A lone tyrosine on a β-strand marks out the binding site considered here, which is otherwise built from helices. The target is the plasmid stabilization system protein ParE from Chitinophagaceae, and the binder is a nanobody of 125 residues. Every structure and binding effect described here is computed, and none is measured.

Target sequence: MAYKIIYKKRFQKRLFKLLDYLKSAWGEEVADEFIIRLQKRLQTLSKQPYIGAPSSVIKPVRSILITKHNRLYYRIKDDTIEVLNMYDTRRHPRKSIYL

Starting nanobody: DVQLVESGGGSVQAGGSLRLSCAASGKTFDIFLMGWFRQAPGKEREGVAAGFVRVSRTYYADSVKGRFTVSLDNAENTVYLQMNSLKPEDTALYYCAALVNFNTYVLDPEIYDYWGQGTQVTVSS

Predicted structure:
Amino acid sequence: MAYKIIYKKRFQKRLFKLLDYLKSAWGEEVADEFIIRLQKRLQTLSKQPYIGAPSSVIKPVRSILITKHNRLYYRIKDDTIEVLNMYDTRRHPRKSIYL
Amino acid sequence: DVQLVESGGGSVQAGGSLRLSCAASGKTFDIFLMGWFRQAPGKEREGVAAGFVRVSRTYYADSVKGRFTVSLDNAENTVYLQMNSLKPEDTALYYCAALVNFNTYVLDPEIYDYWGQGTQVTVSS
Repeated sequence: MAYKIIYKKRFQKRLFKLLDYLKSAWGEEVADEFIIRLQKRLQTLSKQPYIGAPSSVIKPVRSILITKHNRLYYRIKDDTIEVLNMYDTRRHPRKSIYL
Repeated sequence: DVQLVESGGGSVQAGGSLRLSCAASGKTFDIFLMGWFRQAPGKEREGVAAGFVRVSRTYYADSVKGRFTVSLDNAENTVYLQMNSLKPEDTALYYCAALVNFNTYVLDPEIYDYWGQGTQVTVSS
């Protein structure tokens, strides 16, 4: 059975910013490819919620790569996946409240 | 809140074309997706076409691919549905919908937050 996914506002805000950045810096095709990749990863996550790497700092939090530069952070609560946020993988660990 | 107003419905013979419009007003800044849905008598509402407002990625039901084109005018907060090569089975009440939250099931009517009143499309053989 696939898990229901809900998306927290922090994730949605960062997704908006990333899409605007990708579109302006790299063009619409790159932004479209990111959305396609994100949809595929979320589909996989809904069927296999435990594939993400567990956080060593905040125990219920897990993460997966969307691209080599963007990591999605989520937690599993009952039958639901809560997508919490998304960060650039090159950022200093102290900038992510989940690492 | 978001208000959605559809227009452009009507009657056409099979093989014909129609263009639907949907104007969004109100708090439109947060819209992630806009889409078109349809409901024929005795059937459930189904997704037809949808697009992300901030990117050019669009989605279509298999039954309309190659015949219908969804497009968005972000400056006017308007979504269009160009329907070509219309068939009698396309006859339905067509609804515009908007989603202010992110989701990946873009053709599922149950995820959409706001709905228009619908515009009738009738395709005669």

Residues are numbered sequentially along each chain, without an antibody numbering scheme. Each variant places a mutation in the binder and is compared with the current lead, initially the starting nanobody.

## Variant 1: F32L

After F32L, modelled binding moves downward relative to the current lead. The binder's F32, in CDR1, rests against target residues Q12, L15 and F16. With leucine, no reliable bound structure emerges. A short, branched side chain may be unable to span this patch, even though it is hydrophobic. F32 stays.

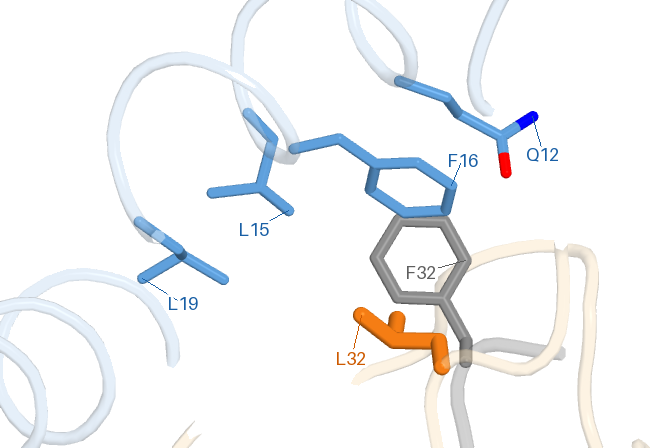
F32L beside target Q12, L15, F16 and L19, with the old side chain gray, the new one orange and target residues blue. Each close-up shows one of several predicted models, with close polar atoms joined by dashes; some don't hold up in repeat predictions, and the text doesn't count them.

## Variant 2: S56G

Edited by S56G, the binder is expected to hold the target about as strongly. S56 in CDR2 hydrogen-bonds to the target's D32, partly through backbone. Glycine gives up these bonds and makes a backbone hydrogen bond to the target's E28. The serine hydroxyl therefore seems dispensable, but the lead is unchanged.

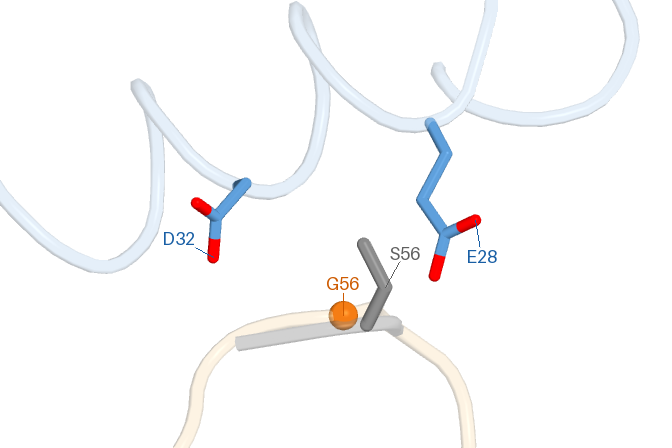
S56G with target E28 and D32.

## Variant 3: Y105Q

With Y105Q, the complex is predicted to form about as readily. Neither tyrosine nor glutamine at this CDR3 position keeps a steady contact with the target, which probably explains the indifference. The mutation is not carried forward.

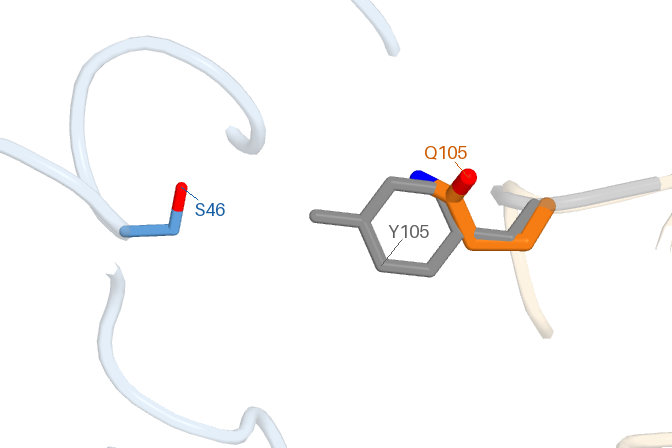
Y105Q near target S46.

## Variant 4: F102T

For F102T, the computed verdict is greatly worsened binding. F102 in CDR3 nestles among the target's Y7, F11, Q12, L15, L38 and L42, with a backbone hydrogen bond to Q12. The threonine variant cannot be placed on the target with confidence. A small, polar side chain presumably leaves this largely hydrophobic pocket unfilled, so the lead keeps F102.

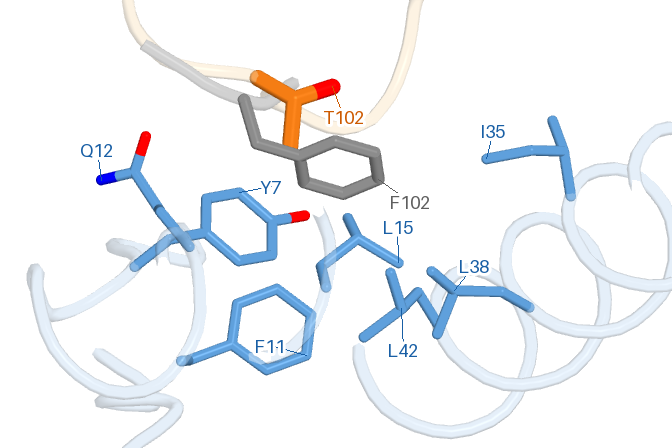
F102T, laid onto the earlier design's pose, among target Y7, F11, Q12, L15, I35, L38 and L42.

## Variant 5: F52N

The predicted affinity of F52N marks a decline from the current lead. F52 in CDR2 leans on the target's I35, whereas the asparagine variant has no dependable pose. An amide is a poor partner for an isoleucine side chain, so lost hydrophobic contact is a likely cause. F52 is retained.

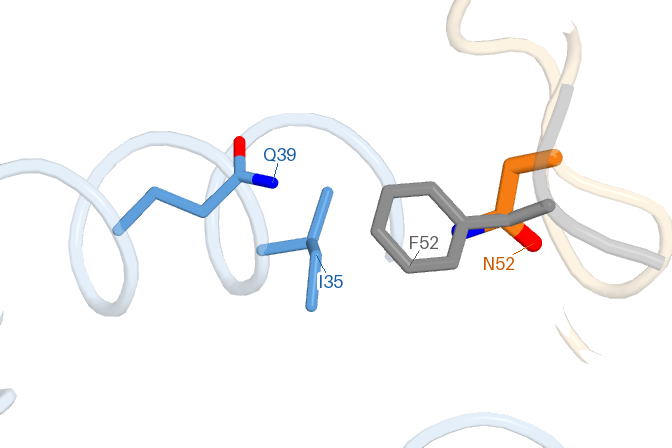
F52N with target I35 and Q39.

## Variant 6: R54K

The binder is changed by R54K, with no net effect on modelled binding. R54 in CDR2 lies against the target's F16 and D20, forms a salt bridge with D20 and makes a backbone hydrogen bond to K23. Lysine loses the K23 bond, keeps the rest and also reaches target L19. Either long, positive side chain appears to serve, and arginine stays.

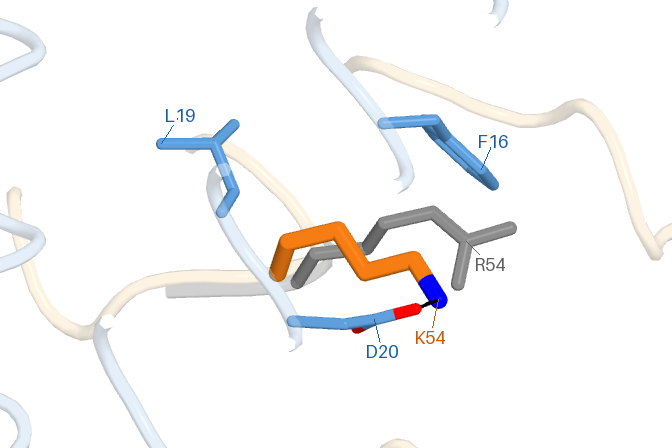
R54K with target F16, L19 and D20.

## Variant 7: S56R

Following S56R, computed binding moves neither up nor down to any clear degree. Arginine keeps serine's backbone hydrogen bond to target D32, lies along target E28 and forms salt bridges with both acids. Elsewhere, the binder's F29 gains contact with target F16, while its R57 loses a backbone bond to D32.

New salt bridges need not pay off, perhaps because charged groups must shed water to pair. The lead keeps serine.

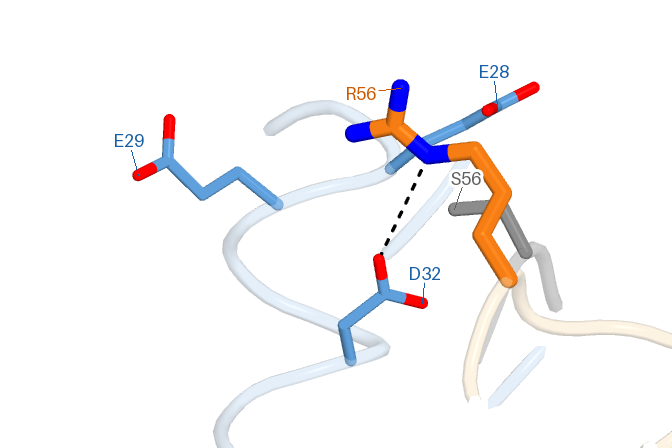
S56R with target E28, E29 and D32.

## Variant 8: N101L

Carrying N101L, the nanobody is predicted to bind less strongly. N101 in CDR3 touches the target's Q12, but leucine meets Y7 instead. The neighbouring F102 gains target Q39 while losing F11 and its backbone hydrogen bond to Q12, and the binder's R57 loses its backbone bond to target D32. The likely cost is a disturbed fit of F102 in its pocket. N101 remains.

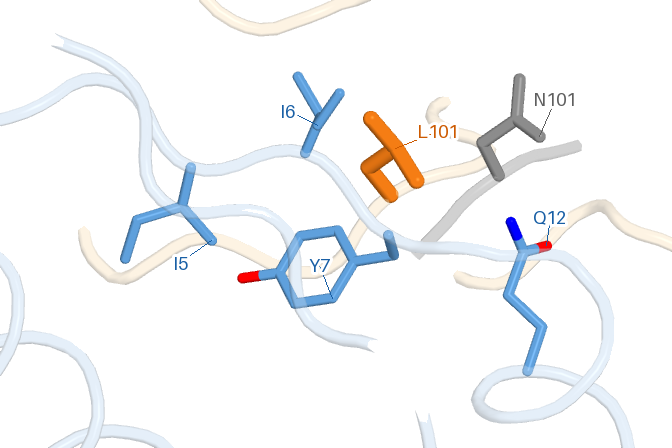
N101L with target I5, I6, Y7 and Q12.

## Variant 9: F32M

If the binder undergoes F32M, its complex is expected to form about as readily. Methionine preserves phenylalanine's contacts with target L15 and F16 but not Q12, and the binder's F102 also loses some contact with Q12. A long, flexible side chain may reach across the hydrophobic patch where leucine cannot, so a ring is apparently not essential. The lead stands.

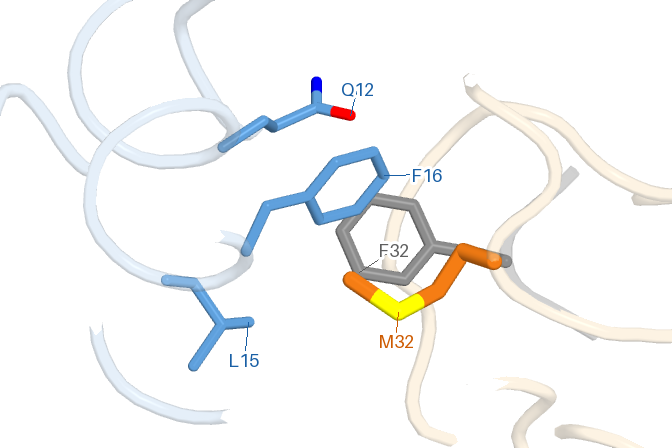
F32M with target Q12, L15 and F16.

## Variant 10: T104R

The model's verdict on T104R is worsened binding. T104 in CDR3 sits against the target's Q39, and with arginine the binder's position becomes uncertain. A long, charged side chain may be hard to accommodate so close to F102, though there are no new contacts to confirm this. Threonine is kept.

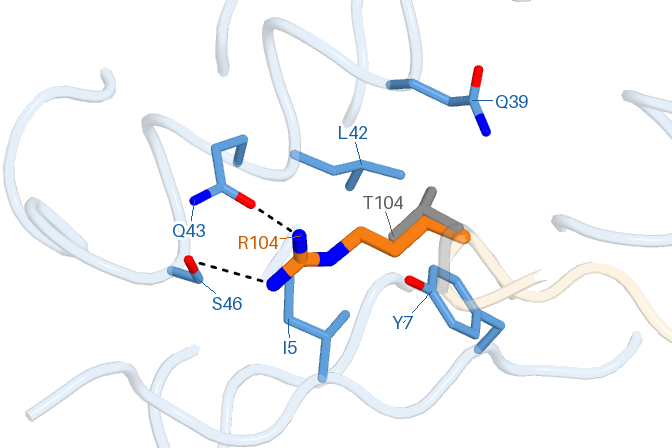
T104R with target I5, Y7, Q39, L42, Q43 and S46.

## Variant 11: R54F

For R54F, computed affinity declines from that of the current lead, and no trustworthy complex is obtained. Phenylalanine could in principle replace arginine's contact with target F16, but it cannot pair with D20. Since lysine is tolerated, this position seems to favor positive charge, flexibility or both. R54 stays.

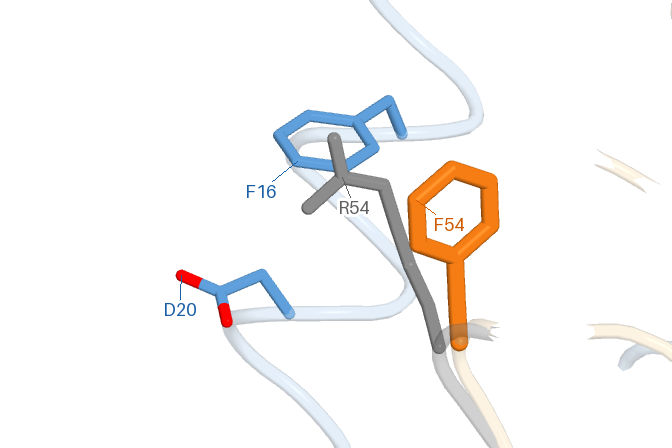
R54F with target F16 and D20.

## Variant 12: F102W

The next mutation is F102W, and what follows is a predicted impairment of binding. Tryptophan keeps all of phenylalanine's pocket contacts and the backbone hydrogen bond to target Q12, and it adds target Q39. The contacts alone do not explain the loss, although the larger ring may fit with strain. The lead keeps F102.

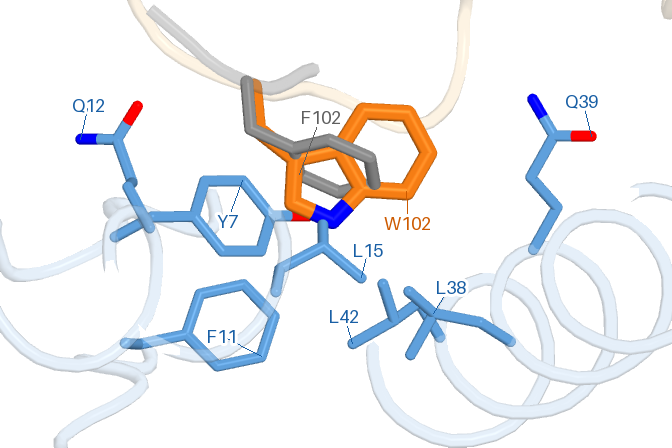
F102W among target Y7, F11, Q12, L15, L38, Q39 and L42.

## Variant 13: V55D

After V55D, modelled binding moves sharply downward. V55 in CDR2 tucks against the target's L19 and A31, while the aspartate variant finds no convincing pose. Aspartate would bring negative charge into a nonpolar spot flanked by the target's acidic E28 and D32, so both burial and repulsion probably count against it. Valine remains.

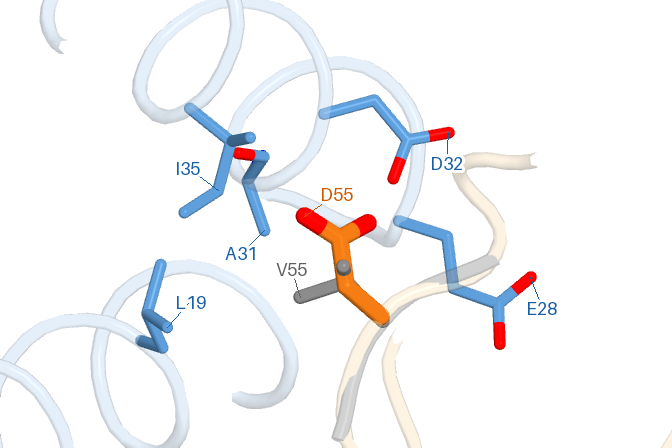
V55D, laid onto the earlier design's pose, with target L19, E28, A31, D32 and I35.

## Variant 14: F32W

Edited by F32W, the binder is predicted to bind much more strongly. Tryptophan keeps phenylalanine's contacts with target Q12, L15 and F16, extends to L19 and adds a hydrogen bond to Q12. In CDR2, V55 gains target I35, and S56 trades a hydrogen bond to target D32 for one to E28.

The indole ring offers a broader surface and an NH donor, which plausibly suits a hydrophobic patch edged by glutamine. This variant becomes the current lead.

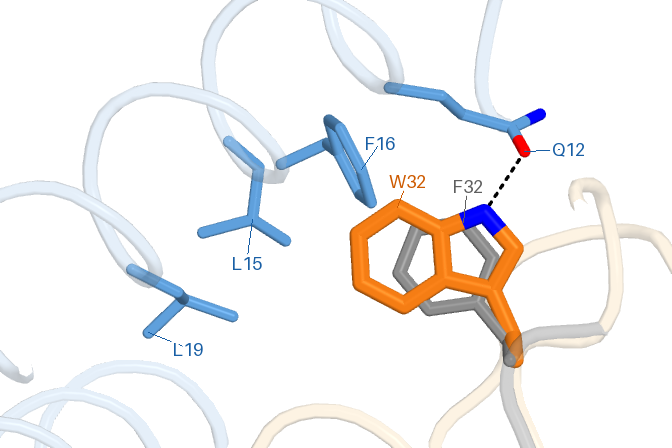
F32W with target Q12, L15, F16 and L19.

## Variant 15: F102L

With F102L added to the W32 lead, the complex is expected to form far less readily. Leucine keeps the backbone hydrogen bond to target Q12, but of the pocket residues it rests only on Y7. The binder's R57 also loses its backbone bond to target D32, and T104 leaves Q39. Hydrophobicity alone seems insufficient: taken with threonine and tryptophan, this suggests a pocket matched to phenylalanine's size and shape. F102 stays.

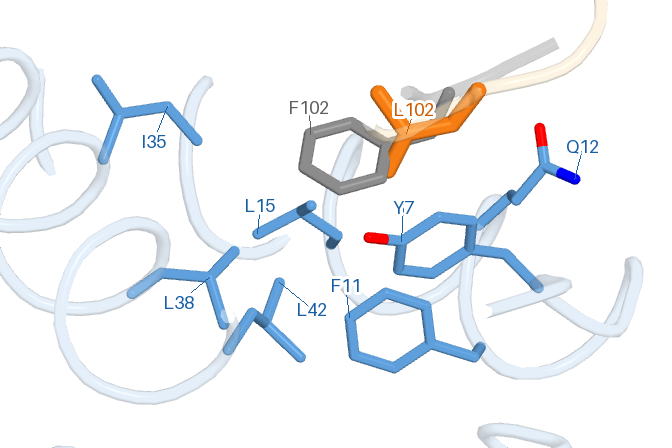
F102L among target Y7, F11, Q12, L15, I35, L38 and L42.

## Variant 16: V53T

For V53T, the computed verdict is improved binding. Neither valine nor threonine at this CDR2 position touches the target steadily, so the contacts do not account for the gain. A hydroxyl on a side chain of similar shape might suit the solvent or steady the loop, but that is conjecture. The current lead now carries F32W+V53T.

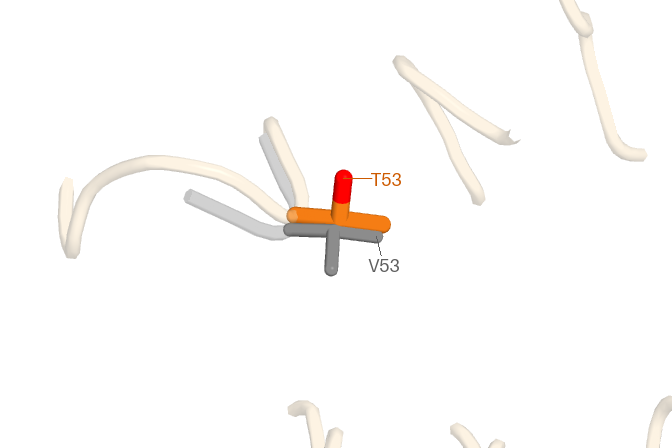
V53T, with no target residue close enough to be drawn.

## Variant 17: R57G

The predicted affinity of R57G shows a steep decline from the current lead. R57 in CDR2 lies against the target's I36 and makes a backbone hydrogen bond to D32. Glycine preserves that bond but loses I36, while the binder's S56 switches a hydrogen bond from target E28 back to D32. The missing side-chain contact is a likely cause, and glycine may also loosen the loop. R57 is retained.

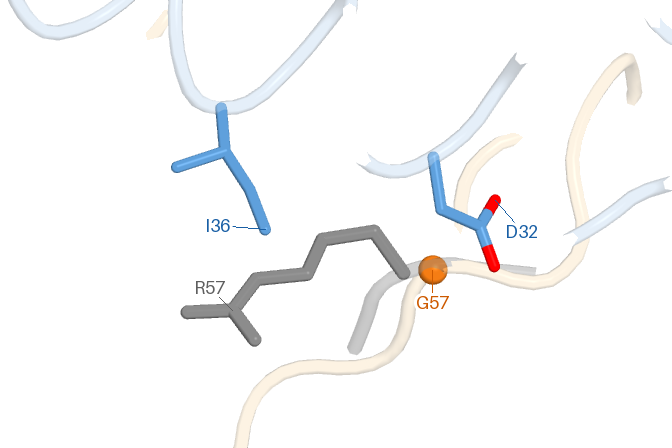
R57G with target D32 and I36.

## Variant 18: F29D

The binder is changed by F29D, with essentially no net effect on modelled binding. Both phenylalanine and aspartate at this CDR1 position only graze the target's F16. So marginal a contact probably explains why such different side chains fare alike. The mutation is not adopted.

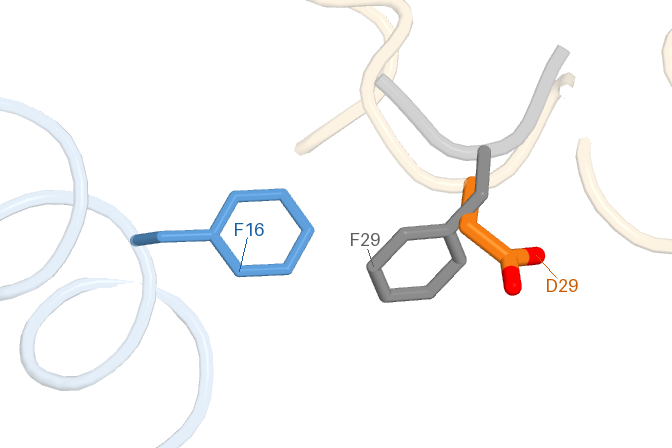
F29D near target F16.

## The resulting design

The best design overall is F32W+V53T. It is predicted to bind far better than the starting nanobody, and its modelled interface is moderately confident.

Final sequence: DVQLVESGGGSVQAGGSLRLSCAASGKTFDIWLMGWFRQAPGKEREGVAAGFTRVSRTYYADSVKGRFTVSLDNAENTVYLQMNSLKPEDTALYYCAALVNFNTYVLDPEIYDYWGQGTQVTVSS

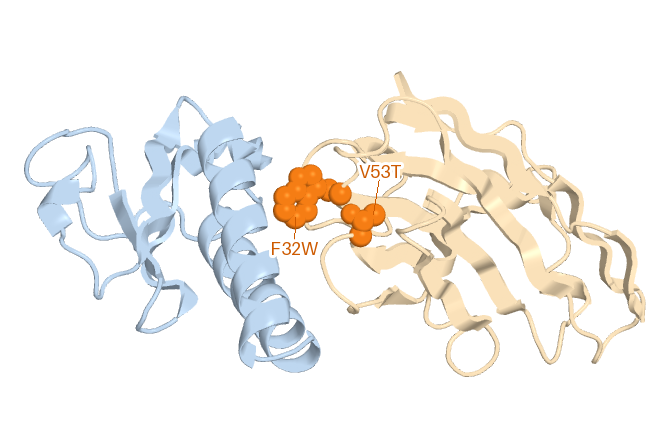
The whole final complex, with the target pale blue, the binder pale orange and the side chains changed by F32W+V53T as orange spheres.

## What the target wants from a binder

The predictions favor two aromatic anchors of different sizes. Binder position 102 needs phenylalanine for the pocket lined by target Y7, F11, Q12, L15 and L38, where both smaller and larger replacements fare worse. Position 32 does best with tryptophan, which covers target L15, F16 and L19 and hydrogen-bonds to Q12. Methionine there only matches phenylalanine, and leucine falls short.

In CDR2, the predictions favor nonpolar F52 and V55 against the target's I35, L19 and A31, along with R57 against I36. Position 54 accepts arginine or lysine, although its salt bridge to target D20 is absent from the final model. Threonine is preferred to valine at 53, for reasons the contacts do not reveal. In CDR3, N101 and T104 are worth keeping beside target Q12 and Q39. Binder Y59 also meets Q39 but is untested.

Binder positions 29, 56 and 105 tolerate the substitutions tried, without predicted gain. The changes to avoid are polar or acidic residues at 52 and 55 respectively, phenylalanine at 54, glycine at 57, leucine at 101, arginine at 104 and, above all, shrinking the side chain at 102.